Target, small ribosomal subunit protein uS8: MSMQDPIADMLTRIRNGQAASKVAVSMPSSKLKVAIAKVLKEEGYITGYSVAGDVKPELEIELKYFQGKPVVELIQRVSRPGLRIYKRTTDLPKVMGGLGVAIVSTSKGVMTDRAARKASMGGEIICYVA

Starting antibody Fv: VH: QITLKESGPTLVKPTQTLTLTCTFSGFLDPEDYVLDSWIRQPPGKALEWLASIDFDDDKDNNPSLKSRLTVTKDTSKNQVVLTMTNMDPVDTATYYCARETDNLDKNEFKSVWGQGTLVTVSS VL: DIQMTQSPSSLSTSVGDRVTITCRASQGIYGFLAWYQQKPGKAPKLLIYAASKLASGVASRFSGSGSGTDFTFTISSLQPEDVATYFCQQMDGNSLTFGQGTKLEIK

Modelled complex:
Amino acid sequence: MSMQDPIADMLTRIRNGQAASKVAVSMPSSKLKVAIAKVLKEEGYITGYSVAGDVKPELEIELKYFQGKPVVELIQRVSRPGLRIYKRTTDLPKVMGGLGVAIVSTSKGVMTDRAARKASMGGEIICYVA
Amino acid sequence: QITLKESGPTLVKPTQTLTLTCTFSGFLDPEDYVLDSWIRQPPGKALEWLASIDFDDDKDNNPSLKSRLTVTKDTSKNQVVLTMTNMDPVDTATYYCARETDNLDKNEFKSVWGQGTLVTVSS
Amino acid sequence: DIQMTQSPSSLSTSVGDRVTITCRASQGIYGFLAWYQQKPGKAPKLLIYAASKLASGVASRFSGSGSGTDFTFTISSLQPEDVATYFCQQMDGNSLTFGQGTKLEIK
């Protein structure tokens, strides 16, 4: 049975869109993708996001640039369907000593590693962003 | 343009506690995310990261030095302080403070170091 | 803990030559790798960050590349002022480990 990773696809669309200097990228929406987009917006990595459509909703992500250069310098999938990576609160990774973020899926929702530490929660490490 | 300066004792006896202060001067963009670190370099040897404290007061210590290290900051004095307990002659090194800044709106990453201070541990 | 192994430990070459220095990480890292130049008696100076991004005010003859475990620092044409020790540093994870350094000299 083949396995697909829709989150890896989302991150690749963001990277490729930025490399091509696109204003926005679109993808099929999901609750997890929207939750990730929300964290990216709150942390300042994207300009915004929106969801449109009733039957097959689409997620649009507005990419962020300064002087023509992408604000996101690295965005990488960590956990994947063949090898999921879970960490307890004390083992949550830092990115660039804390200047970047790890996006963590916890029982209380998707959040940054910093927010998860403050809530004393572990979870699945979705991706690294910086 | 930020400058950093380390200050503190240059000679410490074994078992004593070392306290070093890094004082920052110059302009810090309020939109910058900041990470302040202490690094040491024994004479002729490699750089060794000791401890860091970020803009949200989250701290990390080099696990090989465990509980010997405490890093704190005083934003009213523009200072970051390293405390290192139970000094030993092998801890003789030049101690540096460094500040990394990241400004996502300007897509700008910087790393600025102090000049360093040699700390000698001897009886 | 992620260990960084630099090679060579020292290098002597001529003005105008291309210089290549490598760092290998003990496990895969996500590209948060910096290269520093340190002259005797001075603090390190950042040259490259995020594996390949040139720091502000740094000459274009310096470059970096690599991903995963293998990273390369290059000086395209060595200048006399480039005599120094060069260090890599990984910033991936809770430890910020340095390579052991490469001393660069001119013949």

Numbering runs sequentially along each chain. Antibody residues carry a VH or VL label, and unlabelled residues belong to uS8. All the structures and effects described here are computed predictions, and none has been checked by experiment.

The site centres on the uS8 loop from K94 to L99, which joins the strand residues L74 and Y128 in a largely hydrophobic surface. In the starting design, VL CDR1 and CDR3 cover much of this surface, with help from VH L35 and VH F109. VH CDR3 also reaches Y45 and the stretch from K64 to V71, while the aspartates of VH CDR2 face K94 and the basic helix residues R114, R117 and K118. Each mutant is built on the best design so far, called the reference, and compared with it.

VH F109R weakens predicted binding. The phenylalanine rests against M96, whereas the arginine cannot be placed reliably, so its contacts are unknown. A likely cost is the trade of an aromatic ring, a good partner for methionine, for a charge that prefers water. The starting design remains the reference.

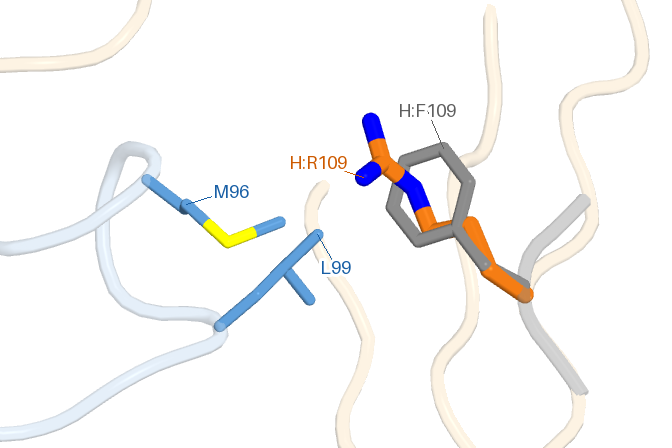
VH F109R is shown near M96 and L99, with the old side chain in gray, the new one in orange and target residues in blue. Throughout, dashed lines are the polar contacts of just the one model drawn; the text counts only contacts that most of the models share.

With VL D92L, predicted binding is much stronger. The aspartate only grazes K94 and Y128, but leucine settles against V95 and Y128. Nearby, VL F32 gains contact with Y128 and VL A50 with L74. Leucine probably fills out a hydrophobic cluster where a short, charged side chain has little to offer. This mutant becomes the reference.

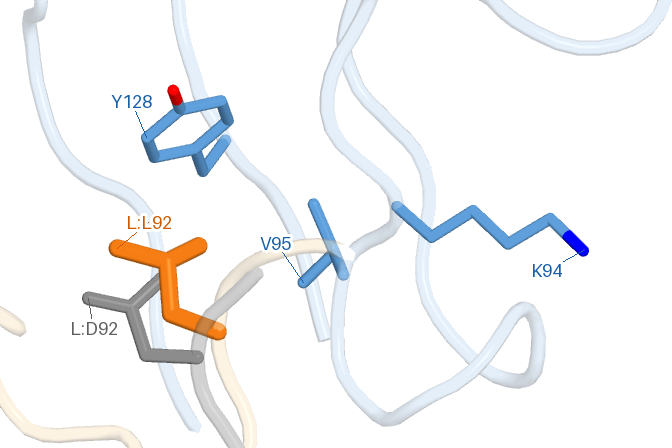
VL D92L is shown with K94, V95 and Y128.

VH K106W, in CDR3, leaves predicted binding about the same. Both side chains lie against F66, and the salt bridge from VL K53 to E73 is lost. The larger ring finds no additional partner, and the lysine stays.

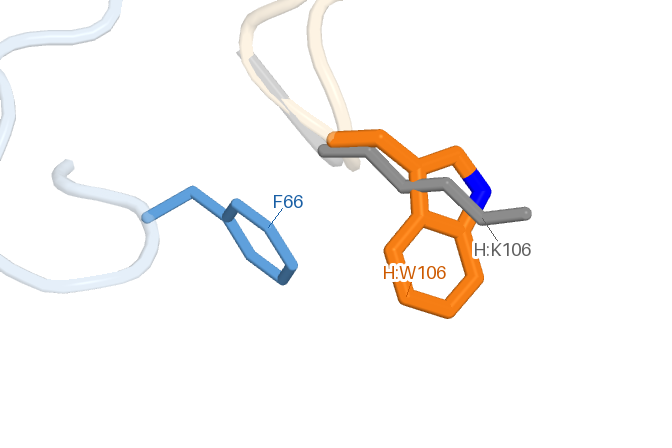
VH K106W appears beside F66.

The double mutant VH D60N/E100M makes little difference to predicted binding. VH N60 hydrogen-bonds to K94 in place of the old salt bridge, while VH D54 picks up a salt bridge to that lysine, which may compensate. VH position 100 only brushes L99 with either side chain. Neither mutation is kept.

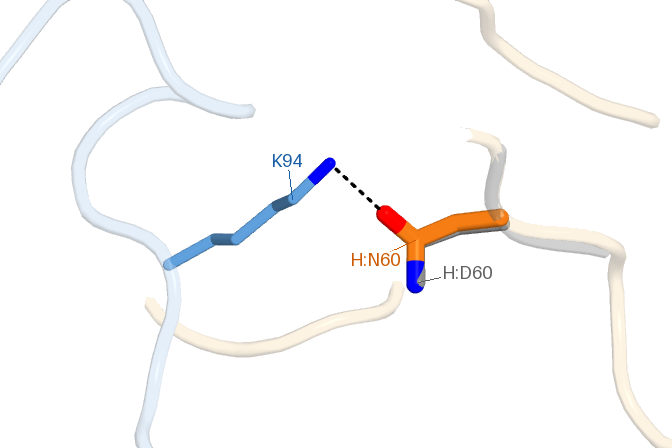
VH D60N, one mutation of the pair, is drawn with K94.

VH D102R strengthens predicted binding. This CDR3 position leans on L99 both before and after, so its own contacts do not explain the gain. Around it, VH F109 now reaches L99 and VL Y49 hydrogen-bonds to E73. The benefit may come from these adjustments, or from a positive charge suiting the neighbourhood of the acidic E73. The arginine joins VL L92 in the reference.

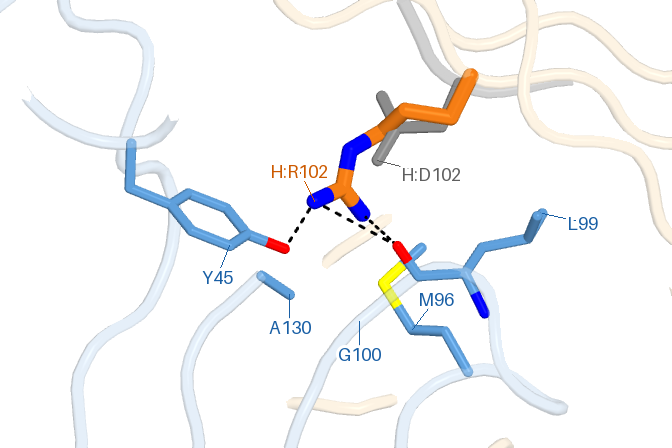
VH D102R is shown among Y45, M96, L99, G100 and A130.

Predicted binding holds steady with VL F32L. The CDR1 phenylalanine touches L74, V95, M96 and Y128, and leucine retains only the first two. VL A50 also loses L74 and VL L92 loses V95, while VL Y30 gains V78. The thinner packing does not account for the neutral result, although a smaller hydrophobic residue appears to be tolerated. The reference keeps phenylalanine.

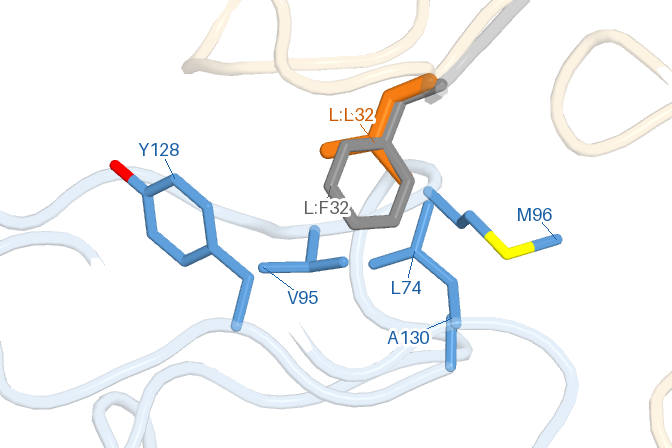
VL F32L is pictured with L74, V95, M96, Y128 and A130.

VH T101I has no clear effect on predicted binding. Threonine sits at the very edge of L99, and isoleucine makes no consistent contact with uS8. VL F32 gains A130 as VH F109 loses L99. This CDR3 side chain seems to contribute little directly, and the mutation is dropped.

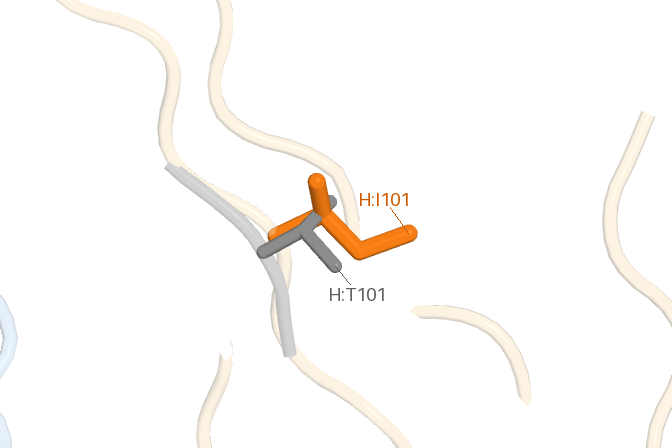
VH T101I is shown with no target residue close enough to draw.

For VH Y33K/N107A, predicted binding is stronger. In CDR1, the tyrosine only skims E43 and L99, whereas lysine forms a salt bridge with E43. In CDR3, the asparagine lies against F66 and V71 and hydrogen-bonds to the backbone of K69 and P70. Alanine instead fits against K69 and V71, using its own backbone to hydrogen-bond to K69. VL Y49 also gains a hydrogen bond to K69, and VH F109 loses L99. The new charge pair and the altered loop fit could each help, but neither mutation is tried alone, so the credit cannot be divided. Both enter the reference.

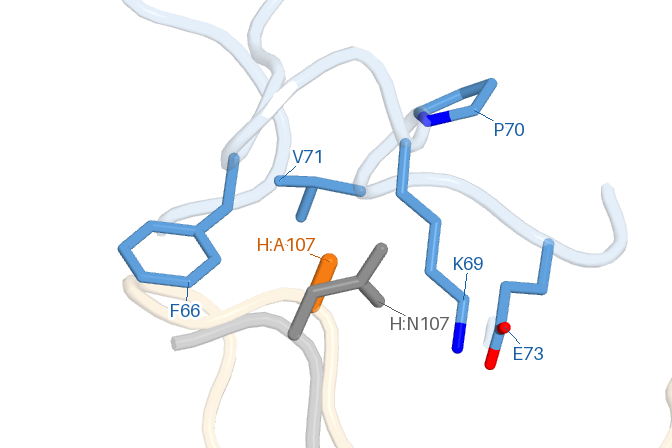
VH N107A, one mutation of the pair, is drawn with F66, K69, P70, V71 and E73.

VH D56Y is neutral for predicted binding. Tyrosine stays against R114 but gives up the aspartate's salt bridges to R114 and K118. VH F55 also loses R114, while VH F109 regains L99. Those salt bridges may be worth little overall, as often happens when water competes for surface charges. The aspartate is retained.

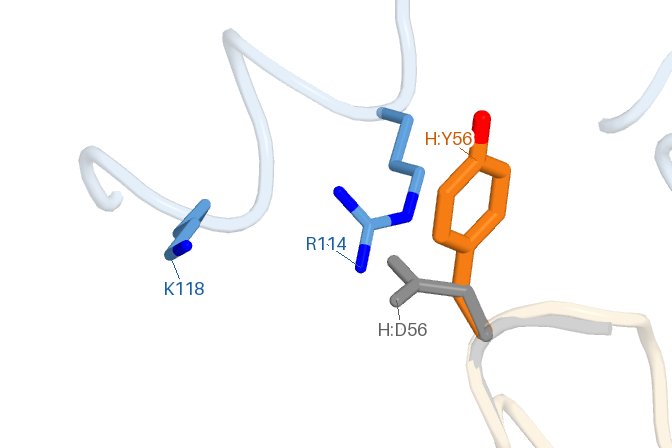
VH D56Y appears with R114 and K118.

On its own, VH D60N leaves predicted binding essentially unchanged. Asparagine still lies against K94, with a hydrogen bond replacing the salt bridge, and VH D54 again pairs with that lysine. The acidic CDR2 seems able to cover for one missing charge. The reference stands.

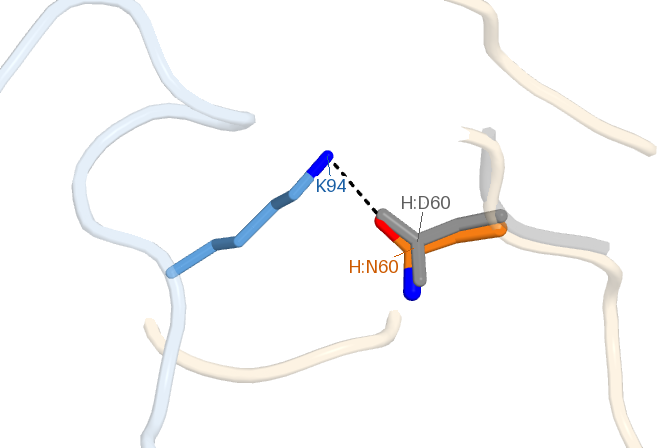
VH D60N is shown beside K94.

The framework mutation VL Y49F gives predicted binding on a par with the reference. Removing the hydroxyl eliminates hydrogen bonds to K69 and E73, though the ring still touches E73. A salt bridge that VH R102 makes with E73 in the current reference also disappears, and VL K53 forms one instead. That exchange may cushion the change. Tyrosine stays.

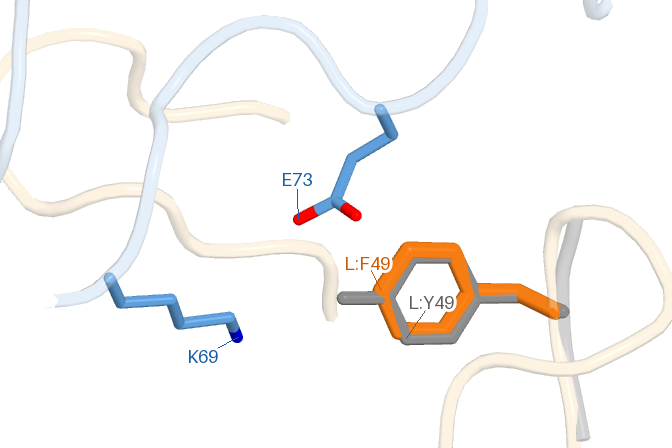
VL Y49F is pictured with K69 and E73.

With VH V34I, predicted binding hardly moves. Both versions of this CDR1 residue make only marginal contact with L99, so the extra carbon apparently finds nothing to fill. The mutation is not carried forward.

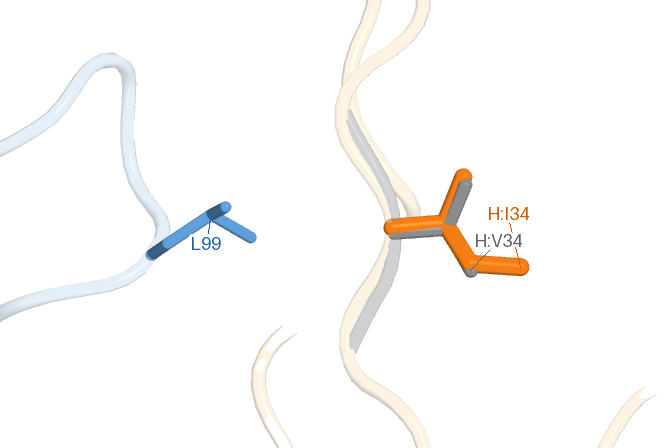
VH V34I is drawn near L99.

VH L35G produces no appreciable shift in predicted binding. Leucine covers G97 and L99, whereas glycine keeps only a faint contact with L99. Elsewhere, VH D54 gains a salt bridge to K94. The contacts do not make clear why losing the whole side chain costs so little. The reference retains leucine.

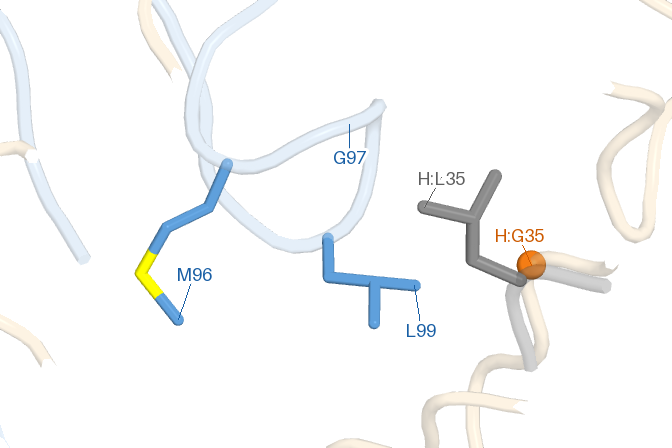
VH L35G is shown with M96, G97 and L99.

Predicted binding is about level for VH E100M alone. Neither side chain does more than graze L99, and the salt bridge from VH R102 to E73 is lost without an evident penalty. As in the double mutant, methionine finds no new surface to cover, and it is not adopted.

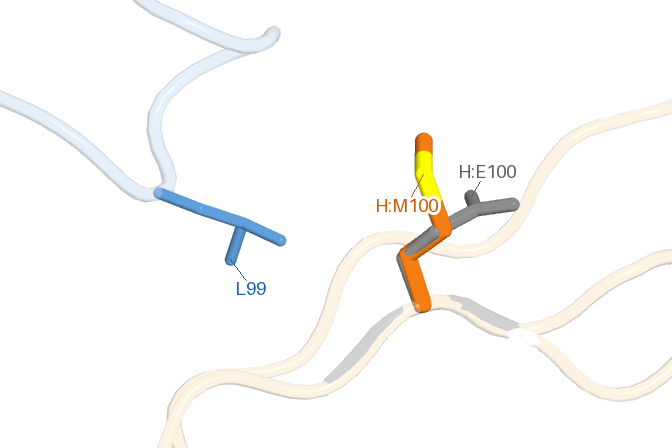
VH E100M appears near L99.

VH D58E/VL Y49Q roughly matches the reference in predicted binding. VH D58 pairs only with K94, while the longer glutamate forms salt bridges with K94, R114 and R117 and lies against the first two. VL Q49, meanwhile, loses the tyrosine's hydrogen bonds to K69 and E73 and scarcely reaches E73 or M96. VL N94 gains a hydrogen bond to the backbone of the target's K94. A gain and a loss may cancel, or both mutations may be neutral. Neither is kept.

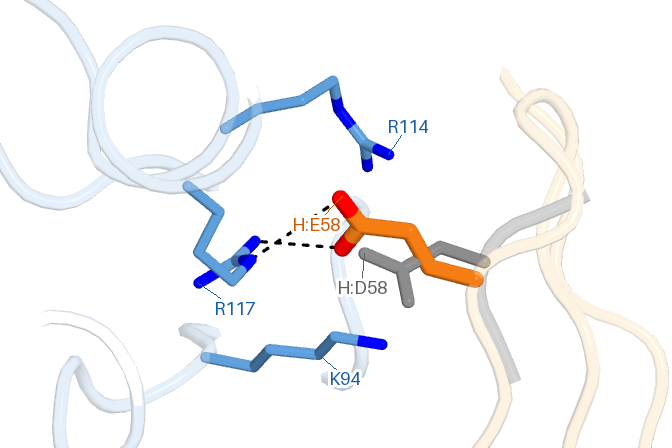
VH D58E, one mutation of the pair, is drawn with K94, R114 and R117.

The best design overall combines VL D92L with VH Y33K/D102R/N107A, and its predicted binding is much stronger than that of the starting Fv. Its interface is modelled with confidence.

Its sequence: VH: QITLKESGPTLVKPTQTLTLTCTFSGFLDPEDKVLDSWIRQPPGKALEWLASIDFDDDKDNNPSLKSRLTVTKDTSKNQVVLTMTNMDPVDTATYYCARETRNLDKAEFKSVWGQGTLVTVSS VL: DIQMTQSPSSLSTSVGDRVTITCRASQGIYGFLAWYQQKPGKAPKLLIYAASKLASGVASRFSGSGSGTDFTFTISSLQPEDVATYFCQQMLGNSLTFGQGTKLEIK

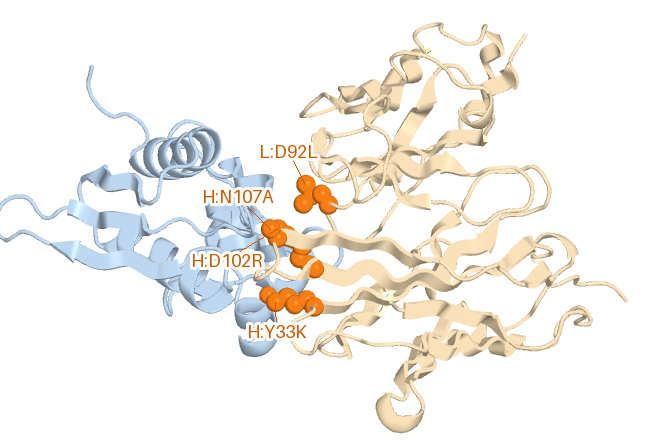
The whole final complex is shown with uS8 in pale blue, the Fv in pale orange and the side chains that differ from the start as orange spheres.

Against this target, the predictions chiefly favor hydrophobic cover for L74, V95, M96 and Y128. Leucine at VL 92 gives the largest predicted gain, and phenylalanine is preferred to arginine at VH 109, beside M96. VL 32 accepts either phenylalanine or leucine. VL M91 and VL G93 add backbone hydrogen bonds to M96 and K94, though neither position is varied.

Around that core, the predictions favor basic residues facing the target's acidic ones. In the final model, VH R102 pairs with E73, hydrogen-bonds to the V71 backbone and rests on L99. Lysine at VH 33, opposite E43, is favored in combination with a small alanine at VH 107, against K69 and V71. The acidic VH CDR2 complements K94, R114 and K118, although the charge at either VH 56 or VH 60 can be spared individually.

The choices to avoid, by these predictions, are aspartate at VL 92 or VH 102 and arginine at VH 109. Extra bulk or hydrophobicity at VH 34, 100, 101 or 106 brings no predicted benefit, probably because those side chains reach no new target surface.